Designing a nanobody against a GSKIP domain-containing protein

The target is a GSKIP domain-containing protein from Flavobacteriales. Its binding site combines one face of a helix with neighbouring loops and strands. All structures and binding effects described here are computed, and none has been measured.

Target sequence: MRWIENIPNKNFTINVYRHQEHYILKFEAGPMEQTYKIPMGLRPDLEAATQILTPEFLEEVRLQFNSMYLSLKKELDKS

Starting nanobody: QVQLQESGGGLVQAGESLRLSCAASGGTLSSYTVGWFRQAPGKEREFVASIIWSSGSTYAMDFVKGRFTISRDNSKNTLYLQMNSLKPEDTAVYYCAASALNLLTDVEEVYDYWGQGTQVTVSS

This is the structural model for those sequences.
């Protein structure tokens, strides 16, 4: 897996990688990560792959992080 | 385990300013998002503002309309809320809270640690 770049964002860390005919977009927020593996057959270059980073998509990623953390916390609170 | 204690509440007249403090102990806030919530009598608790401690990125609700400023002092392990141009509708118990998710979020349930709250009363 080869690191390409970091994409600035106020909410979370966004890193772009290349691996085995995919662009990989990795989002990190505290203990949670989201990874999107984009086949180069669908997005043949970096610019095309990063075009998915619309305001609407980034808001969905943010909301998913809330849900992921709440699910984890619910299980951790069952001590 | 992070523990939070608010201070600085009180009775003020409309138009005046007040600064709330939230001191953290038992750990650093460096991996947390920290914020302020408030609860007026008979109402549900509502999000006011938050800050990602490490980056300093902030978000505040529209109803404070640039009147409130959230900030932090890393050397004192303390969160602040500067409240200017106070109105009677700002009367509430103000809570500070911290989330290990480390994301700007207004979702109350994501916040793990809470202070006991400090009363702010704004008279007309």
């Amino acid at each position: 897996m080869r690191w390409i770049e970091n994409i600035p964002n106020k909410n979370f860390t966004i890193n772009v990688y290349r691996h085995q005919e995919h662009y990989i977009l990795k989002f990190e927020a505290g203990p949670m990560e989201q990874t999107y593996k984009i086949p180069m057959g669908l997005r043949p270059d970096l610019e095309a792959a990063t075009q998915i980073l619309t305001p609407e998509f980034l808001e969905e990623v943010r909301l998913q992080f809330n849900s992921m953390y709440l699910s984890l916390k619910k299980e951790l609170d069952k001590s | 385990q992070v523990q939070l204690q608010e201070s600085g509440g009180g009775l003020v007249q409309a138009g005046e300013s007040l600064r709330l403090s939230c001191a953290a102990s038992g750990g650093t806030l460096s991996s947390y998002t920290v914020g302020w919530f408030r609860q007026a009598p008979g109402k549900e608790r509502e999000f006011v503002a938050s800050i990602i401690w490490s980056s300093g990125s902030t978000y505040a609700m529209d109803f404070v309309k640039g009147r409130f400023t959230i900030s932090r002092d890393n050397s004192k392990n303390t969160l602040y809320l500067q409240m200017n141009s106070l109105k009677p509708e700002d009367t509430a118990v103000y809570y500070c809270a911290a989330s290990a998710l480390n994301l700007l979020t207004d979702v109350e349930e994501v916040y793990d640690y809470w202070g006991q709250g400090t009363q702010v009363t704004v008279s007309s």

Numbering is sequential along each chain rather than by an antibody scheme, and residues belong to the nanobody unless assigned to the target. The starting design, the first lead, binds mainly through CDR3 in the model. Each mutant is made from the current lead and compared with it.

1. L103→Q, L104→E and V110→I, all in CDR3, are together predicted to strengthen binding. Q103 retains much of leucine's packing, and its amide adds hydrogen bonds to the target's N66 and R62 backbone. L104 lay against target N11, whereas E104 forms a salt bridge with target K10 and backbone hydrogen bonds to N11 and R62. Like valine, I110 rests on target N66, Y69 and L70. The new polar pairings plausibly outweigh the hydrogen bonds lost from T105 and Y111. This mutant becomes the current lead.

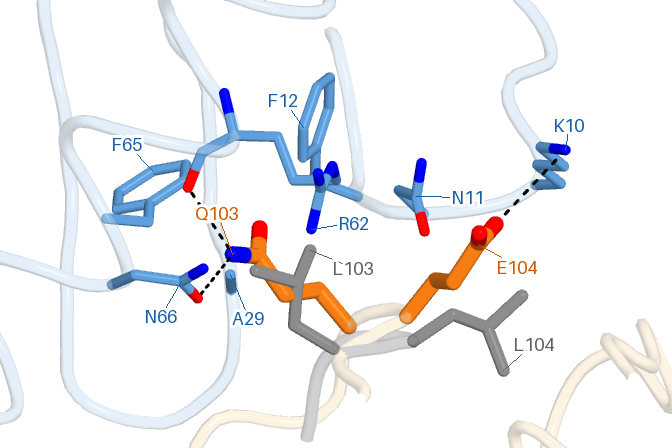
L103→Q and L104→E near target K10, N11, R62 and N66, with old side chains gray, new ones orange and target residues blue. In every panel, a dashed line is a polar contact in that particular model; a bond that most other predictions lack is treated as absent in the text.

2. With A100→V and I110→Y in CDR3, the mutant is a much poorer predicted binder. No reliable binding arrangement emerges, so its contacts are unknown. A100 only grazes target G30, P31 and Y69, while I110 sits against the helix. Larger side chains may crowd either spot.

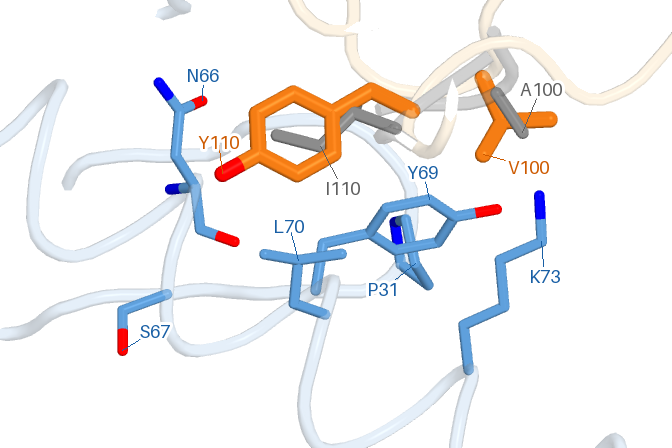
I110→Y and A100→V beside target P31, N66, Y69 and L70.

3. The CDR3 pair N102→L and I110→F comes out far behind in the prediction, with no dependable model of the complex. N102 only brushes target N11, A29 and G30. A rigid ring at 110 may fit the helix less well than isoleucine, although the loss of the amide at 102 could also matter.

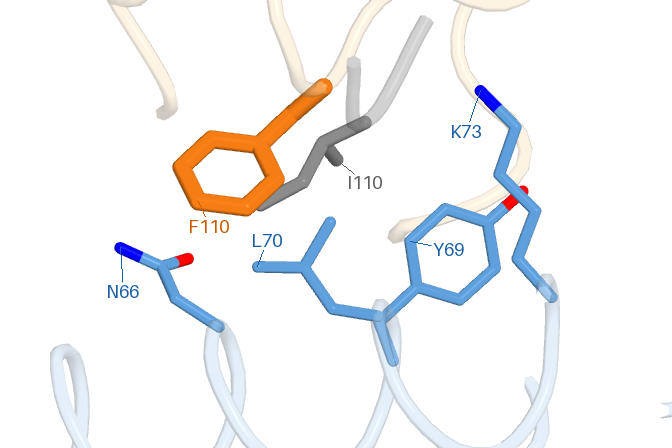
I110→F beside target N66, Y69, L70 and K73.

4. Combining I52→N in CDR2 with S99→T and L101→V in CDR3 is predicted to weaken binding greatly. The mutant cannot be placed with confidence. In the current lead, I52 touches target N11, S99 skims Y69, and L101 fills a hydrophobic patch formed by target A29, M32, F65 and Y69. Valine may be too short for that patch.

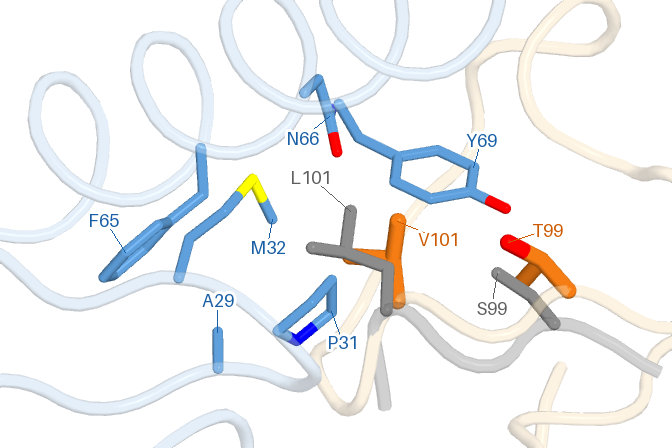
L101→V and S99→T near target A29, M32, F65 and Y69.

5. S99→R, A100→G, E109→L and I110→L, all in CDR3, give a much poorer predicted binder of uncertain placement. In the current lead, E109's backbone hydrogen-bonds to target K73. These changes alter charge, flexibility and the shape presented to the helix at once, so the cause cannot be singled out.

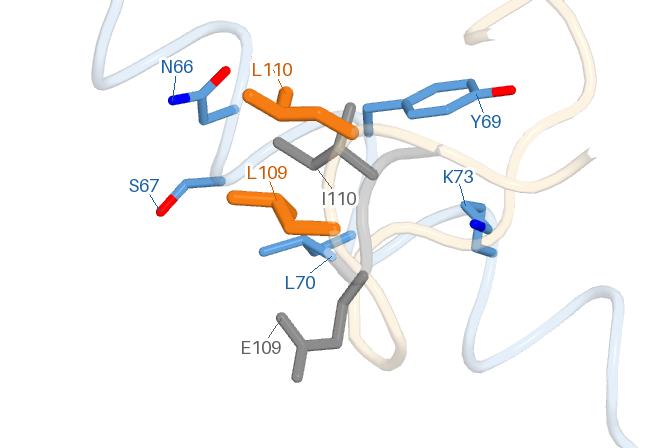
I110→L and E109→L, overlaid on the current lead's pose, near target N66, Y69, L70 and K73.

6. I52→Q, N102→V, Q103→F and T105→W are predicted to weaken binding sharply, and no convincing complex forms. Phenylalanine cannot reproduce Q103's side-chain hydrogen bonding to the target helix. Tryptophan also adds bulk where T105 just reaches target R62 and N66. Either could contribute.

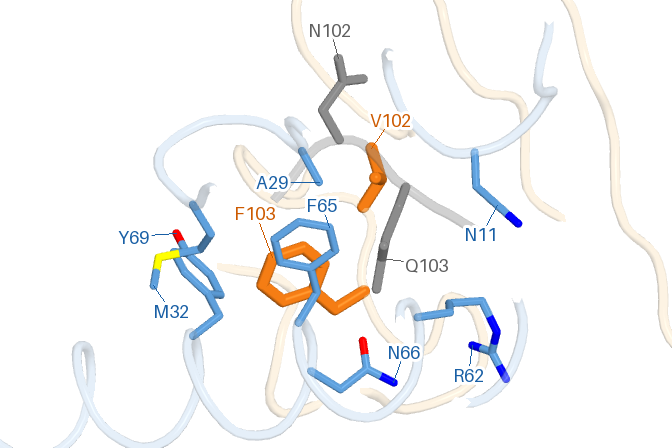
Q103→F and N102→V, overlaid on the current lead's pose, near target N11, A29, R62 and N66.

7. The mutant carrying A100→H, E109→Y, I110→T and D112→E in CDR3 comes out far behind in the prediction. Its position on the target is unresolved. D112 forms a hydrogen bond with target Y69 and a salt bridge with K73, and the longer glutamate may misplace that charge. Threonine also offers the helix less hydrophobic surface than I110.

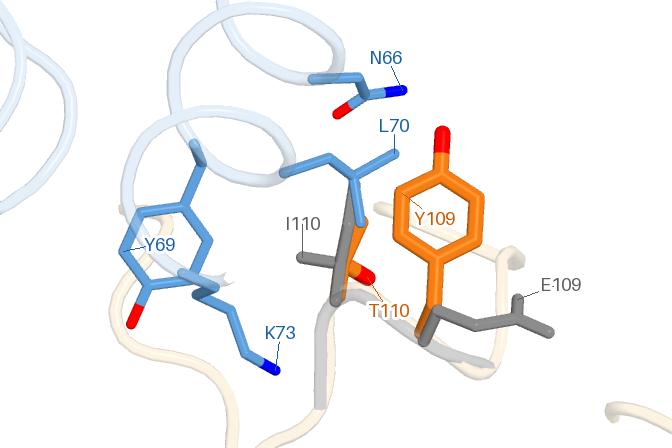
E109→Y and I110→T, overlaid on the current lead's pose, near target N66, Y69, L70 and K73.

8. A100→I with Y111→Q in CDR3 yields a far poorer predicted binder, without a trustworthy bound structure. Y111 hardly reaches target K73, though its ring might support the loop. Like valine and histidine, isoleucine may be too bulky at 100, but each comes with other changes.

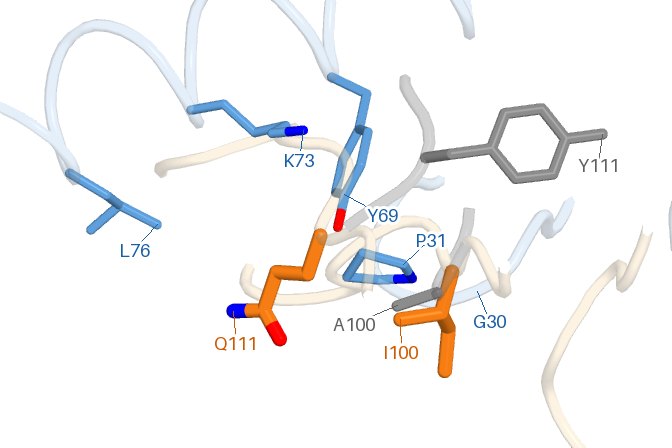
A100→I and Y111→Q, overlaid on the current lead's pose, near target G30, P31, Y69 and K73.

9. S57→V in CDR2, with L101→I and T105→S in CDR3, is predicted to weaken binding. The modelled placement is unreliable. S57 and T105 make only glancing contact, which leaves L101 as a suspect. Isoleucine matches leucine in size but branches nearer the backbone, and so may fill the target's hydrophobic patch less well.

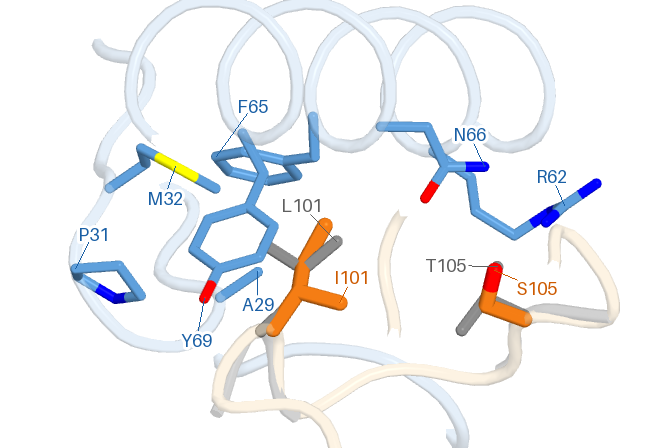
L101→I and T105→S near target M32, R62, F65 and Y69.

10. With I52→L and E104→M, the mutant comes out behind in the prediction. L52 lies against target N11 as isoleucine does. Uncharged M104 keeps the backbone hydrogen bond to target R62 but loses the one to N11 and the salt bridge with K10, which probably explains the decline.

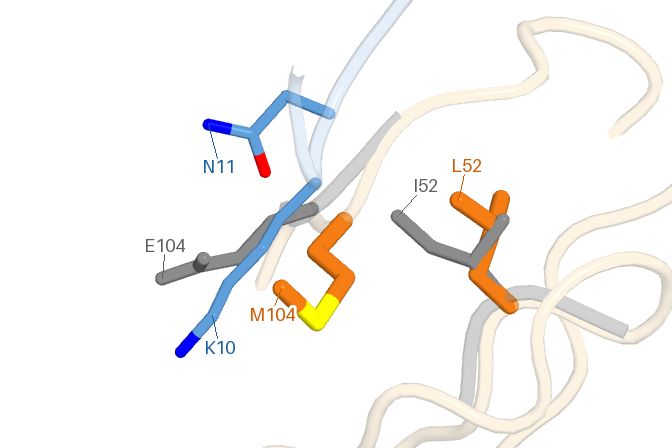
E104→M and I52→L beside target K10 and N11.

11. S57→T and N102→F make a poorer predicted binder whose placement is uncertain. S57 lies at the edge of target K10, and N102 skirts N11, A29 and G30. That loop region of the target may leave little room for an aromatic ring.

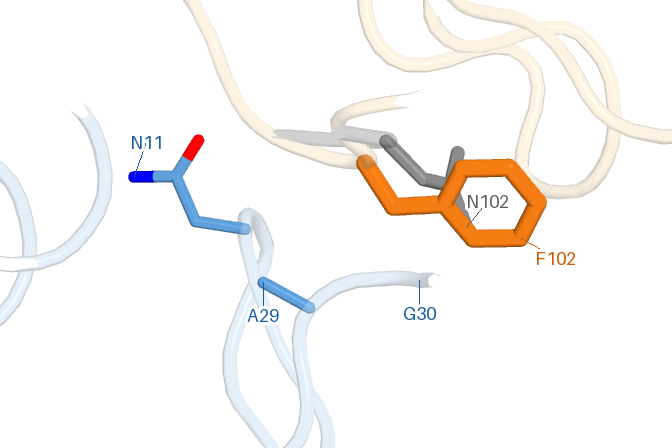
N102→F beside target N11, A29 and G30.

12. S99→R, V107→A, I110→V and D112→P in CDR3 are predicted to weaken binding severely, leaving no credible complex. V107 has little contact to lose, and valine at 110 fits the starting design. Likelier causes are the bulky R99 and the proline, which cannot replace D112's polar links to target Y69 and K73.

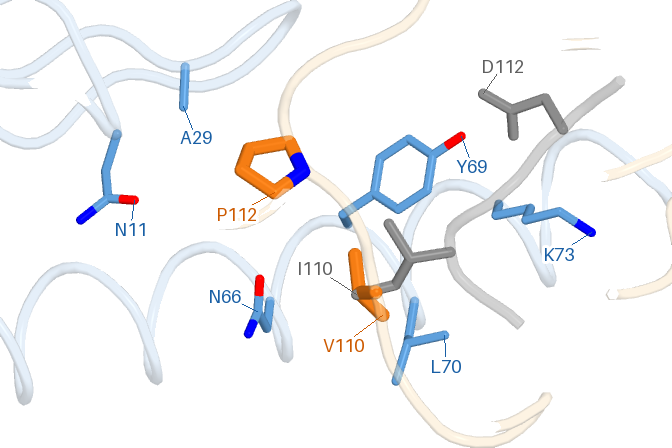
I110→V and D112→P near target N66, Y69, L70 and K73.

13. N102→Y and V107→N come out behind in the prediction, with no firm binding arrangement. V107 only grazes target N66. The result echoes that with phenylalanine at 102, again suggesting limited room, though neither ring is tested alone.

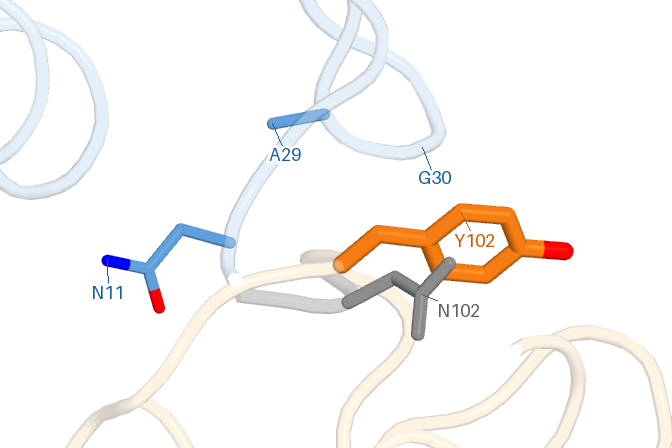
N102→Y beside target N11, A29 and G30.

14. S55→R in CDR2, with N102→P, D106→M and V107→E in CDR3, gives a better predicted binder. Where serine just reaches target K10, the long arginine hydrogen-bonds to T13 and the backbone of N9, K10 and F12. Compact P102 settles against target A29 and G30 and may stiffen CDR3. E107 forms a salt bridge with target R62 and a hydrogen bond to N66, while M106 adds only a light touch on R62. S57 gains a hydrogen bond to the target's K10 backbone, although E104's salt bridge and E109's hydrogen bond disappear. The changes share the credit, and all pass into the current lead.

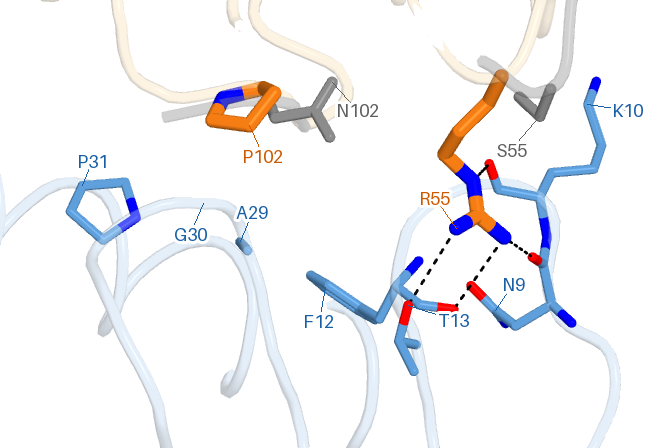
S55→R and N102→P near target N9, K10, F12, T13, A29 and G30.

15. A100→G and T105→V are predicted to strengthen binding. A100 leans on target Y69, whereas G100 hydrogen-bonds to it through the backbone, perhaps because losing the methyl group allows a closer approach. T105 has no stable contact, and V105 only brushes target R62 and N66. G100 also appears in unfavorable mutant 5, so context evidently matters. Both changes join the current lead.

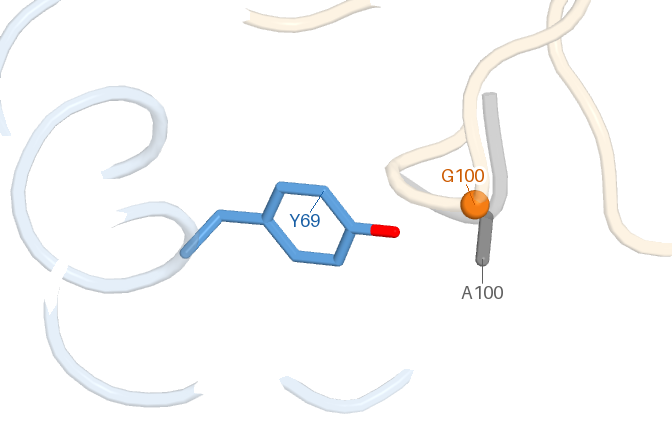
A100→G beside target Y69.

16. T58→E in CDR2 and E108→P in CDR3 leave predicted binding essentially unchanged. T58 skims target K10, and E58 gains a backbone hydrogen bond to it without evident benefit. Neither residue at 108 holds a contact. The current lead stays.

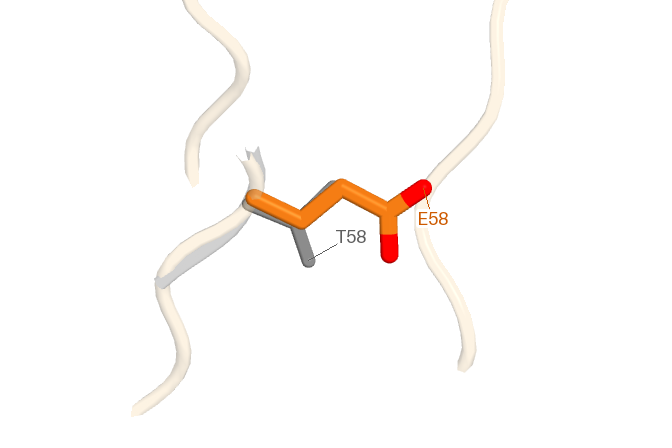
T58→E, with no target residue close enough to be drawn.

17. T58→G, L101→F, P102→V and E107→Q produce a much poorer predicted binder that cannot be placed reliably. Phenylalanine may overfill the space where L101 now meets target F65, N66 and Y69. Valine gives up proline's rigidity, and glutamine lacks the charge that pairs with target R62.

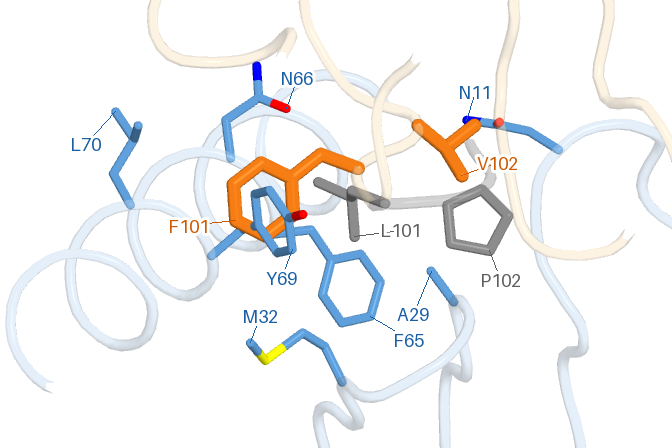
L101→F and P102→V, overlaid on the current lead's pose, near target A29, F65, N66 and Y69.

18. S31→R in CDR1, with T58→E, comes out about level in the prediction. Position 31 makes no lasting contact before or after. E58 again adds a backbone hydrogen bond to target K10 to little effect, and neither change is kept.

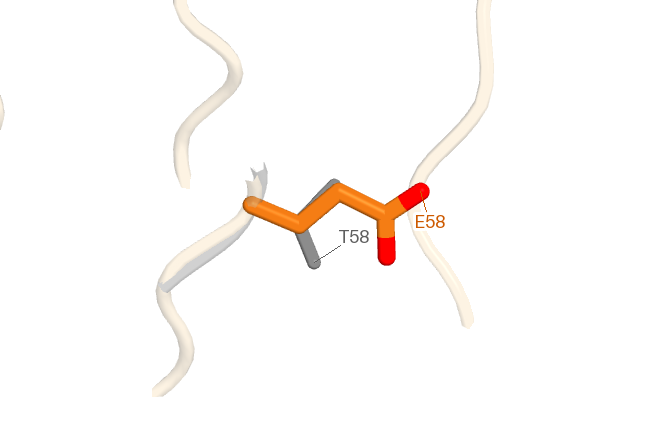
T58→E, again with no target residue near enough to show.

The best design is mutant 15, which also carries the changes of mutants 1 and 14. It is a far better predicted binder than the starting nanobody, though its modelled interface is only moderately certain.

Final nanobody: QVQLQESGGGLVQAGESLRLSCAASGGTLSSYTVGWFRQAPGKEREFVASIIWSRGSTYAMDFVKGRFTISRDNSKNTLYLQMNSLKPEDTAVYYCAASGLPQEVMEEEIYDYWGQGTQVTVSS

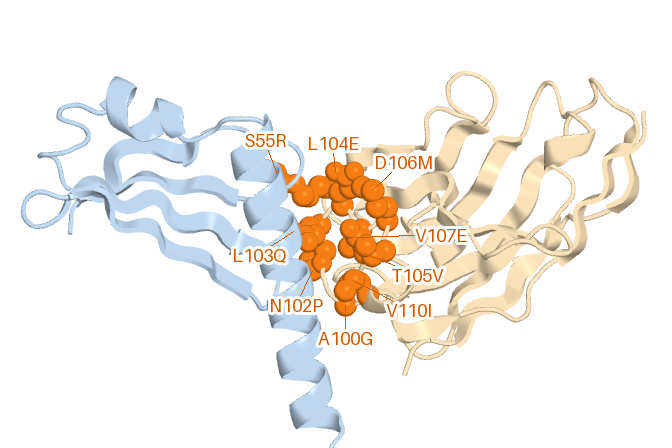
The final complex, with the target pale blue, the nanobody pale orange and side chains that differ from the start as orange spheres.

The predictions favor a CDR3 that combines closely fitted hydrophobic residues with polar partners along the target helix. L101 covers target F65 and Y69, and I110 covers Y69 and L70. Q103 and E107 hydrogen-bond to target N66, while the acids E107 and D112 pair with target R62 and K73. E104 contributes backbone hydrogen bonds and packing. Compact residues suit positions 100 and 102, with glycine beside target Y69 and proline against A29 and G30. In CDR2, R55 and S57 supply hydrogen bonds to the backbone of the target loop around K10.

The predictions disfavor mutants with bulk at 100, aromatic rings at 102 or 110, replacements for L101, or loss of the polar side chains at 103, 104 and 112. Every mutant combines several changes, so these preferences remain inferences.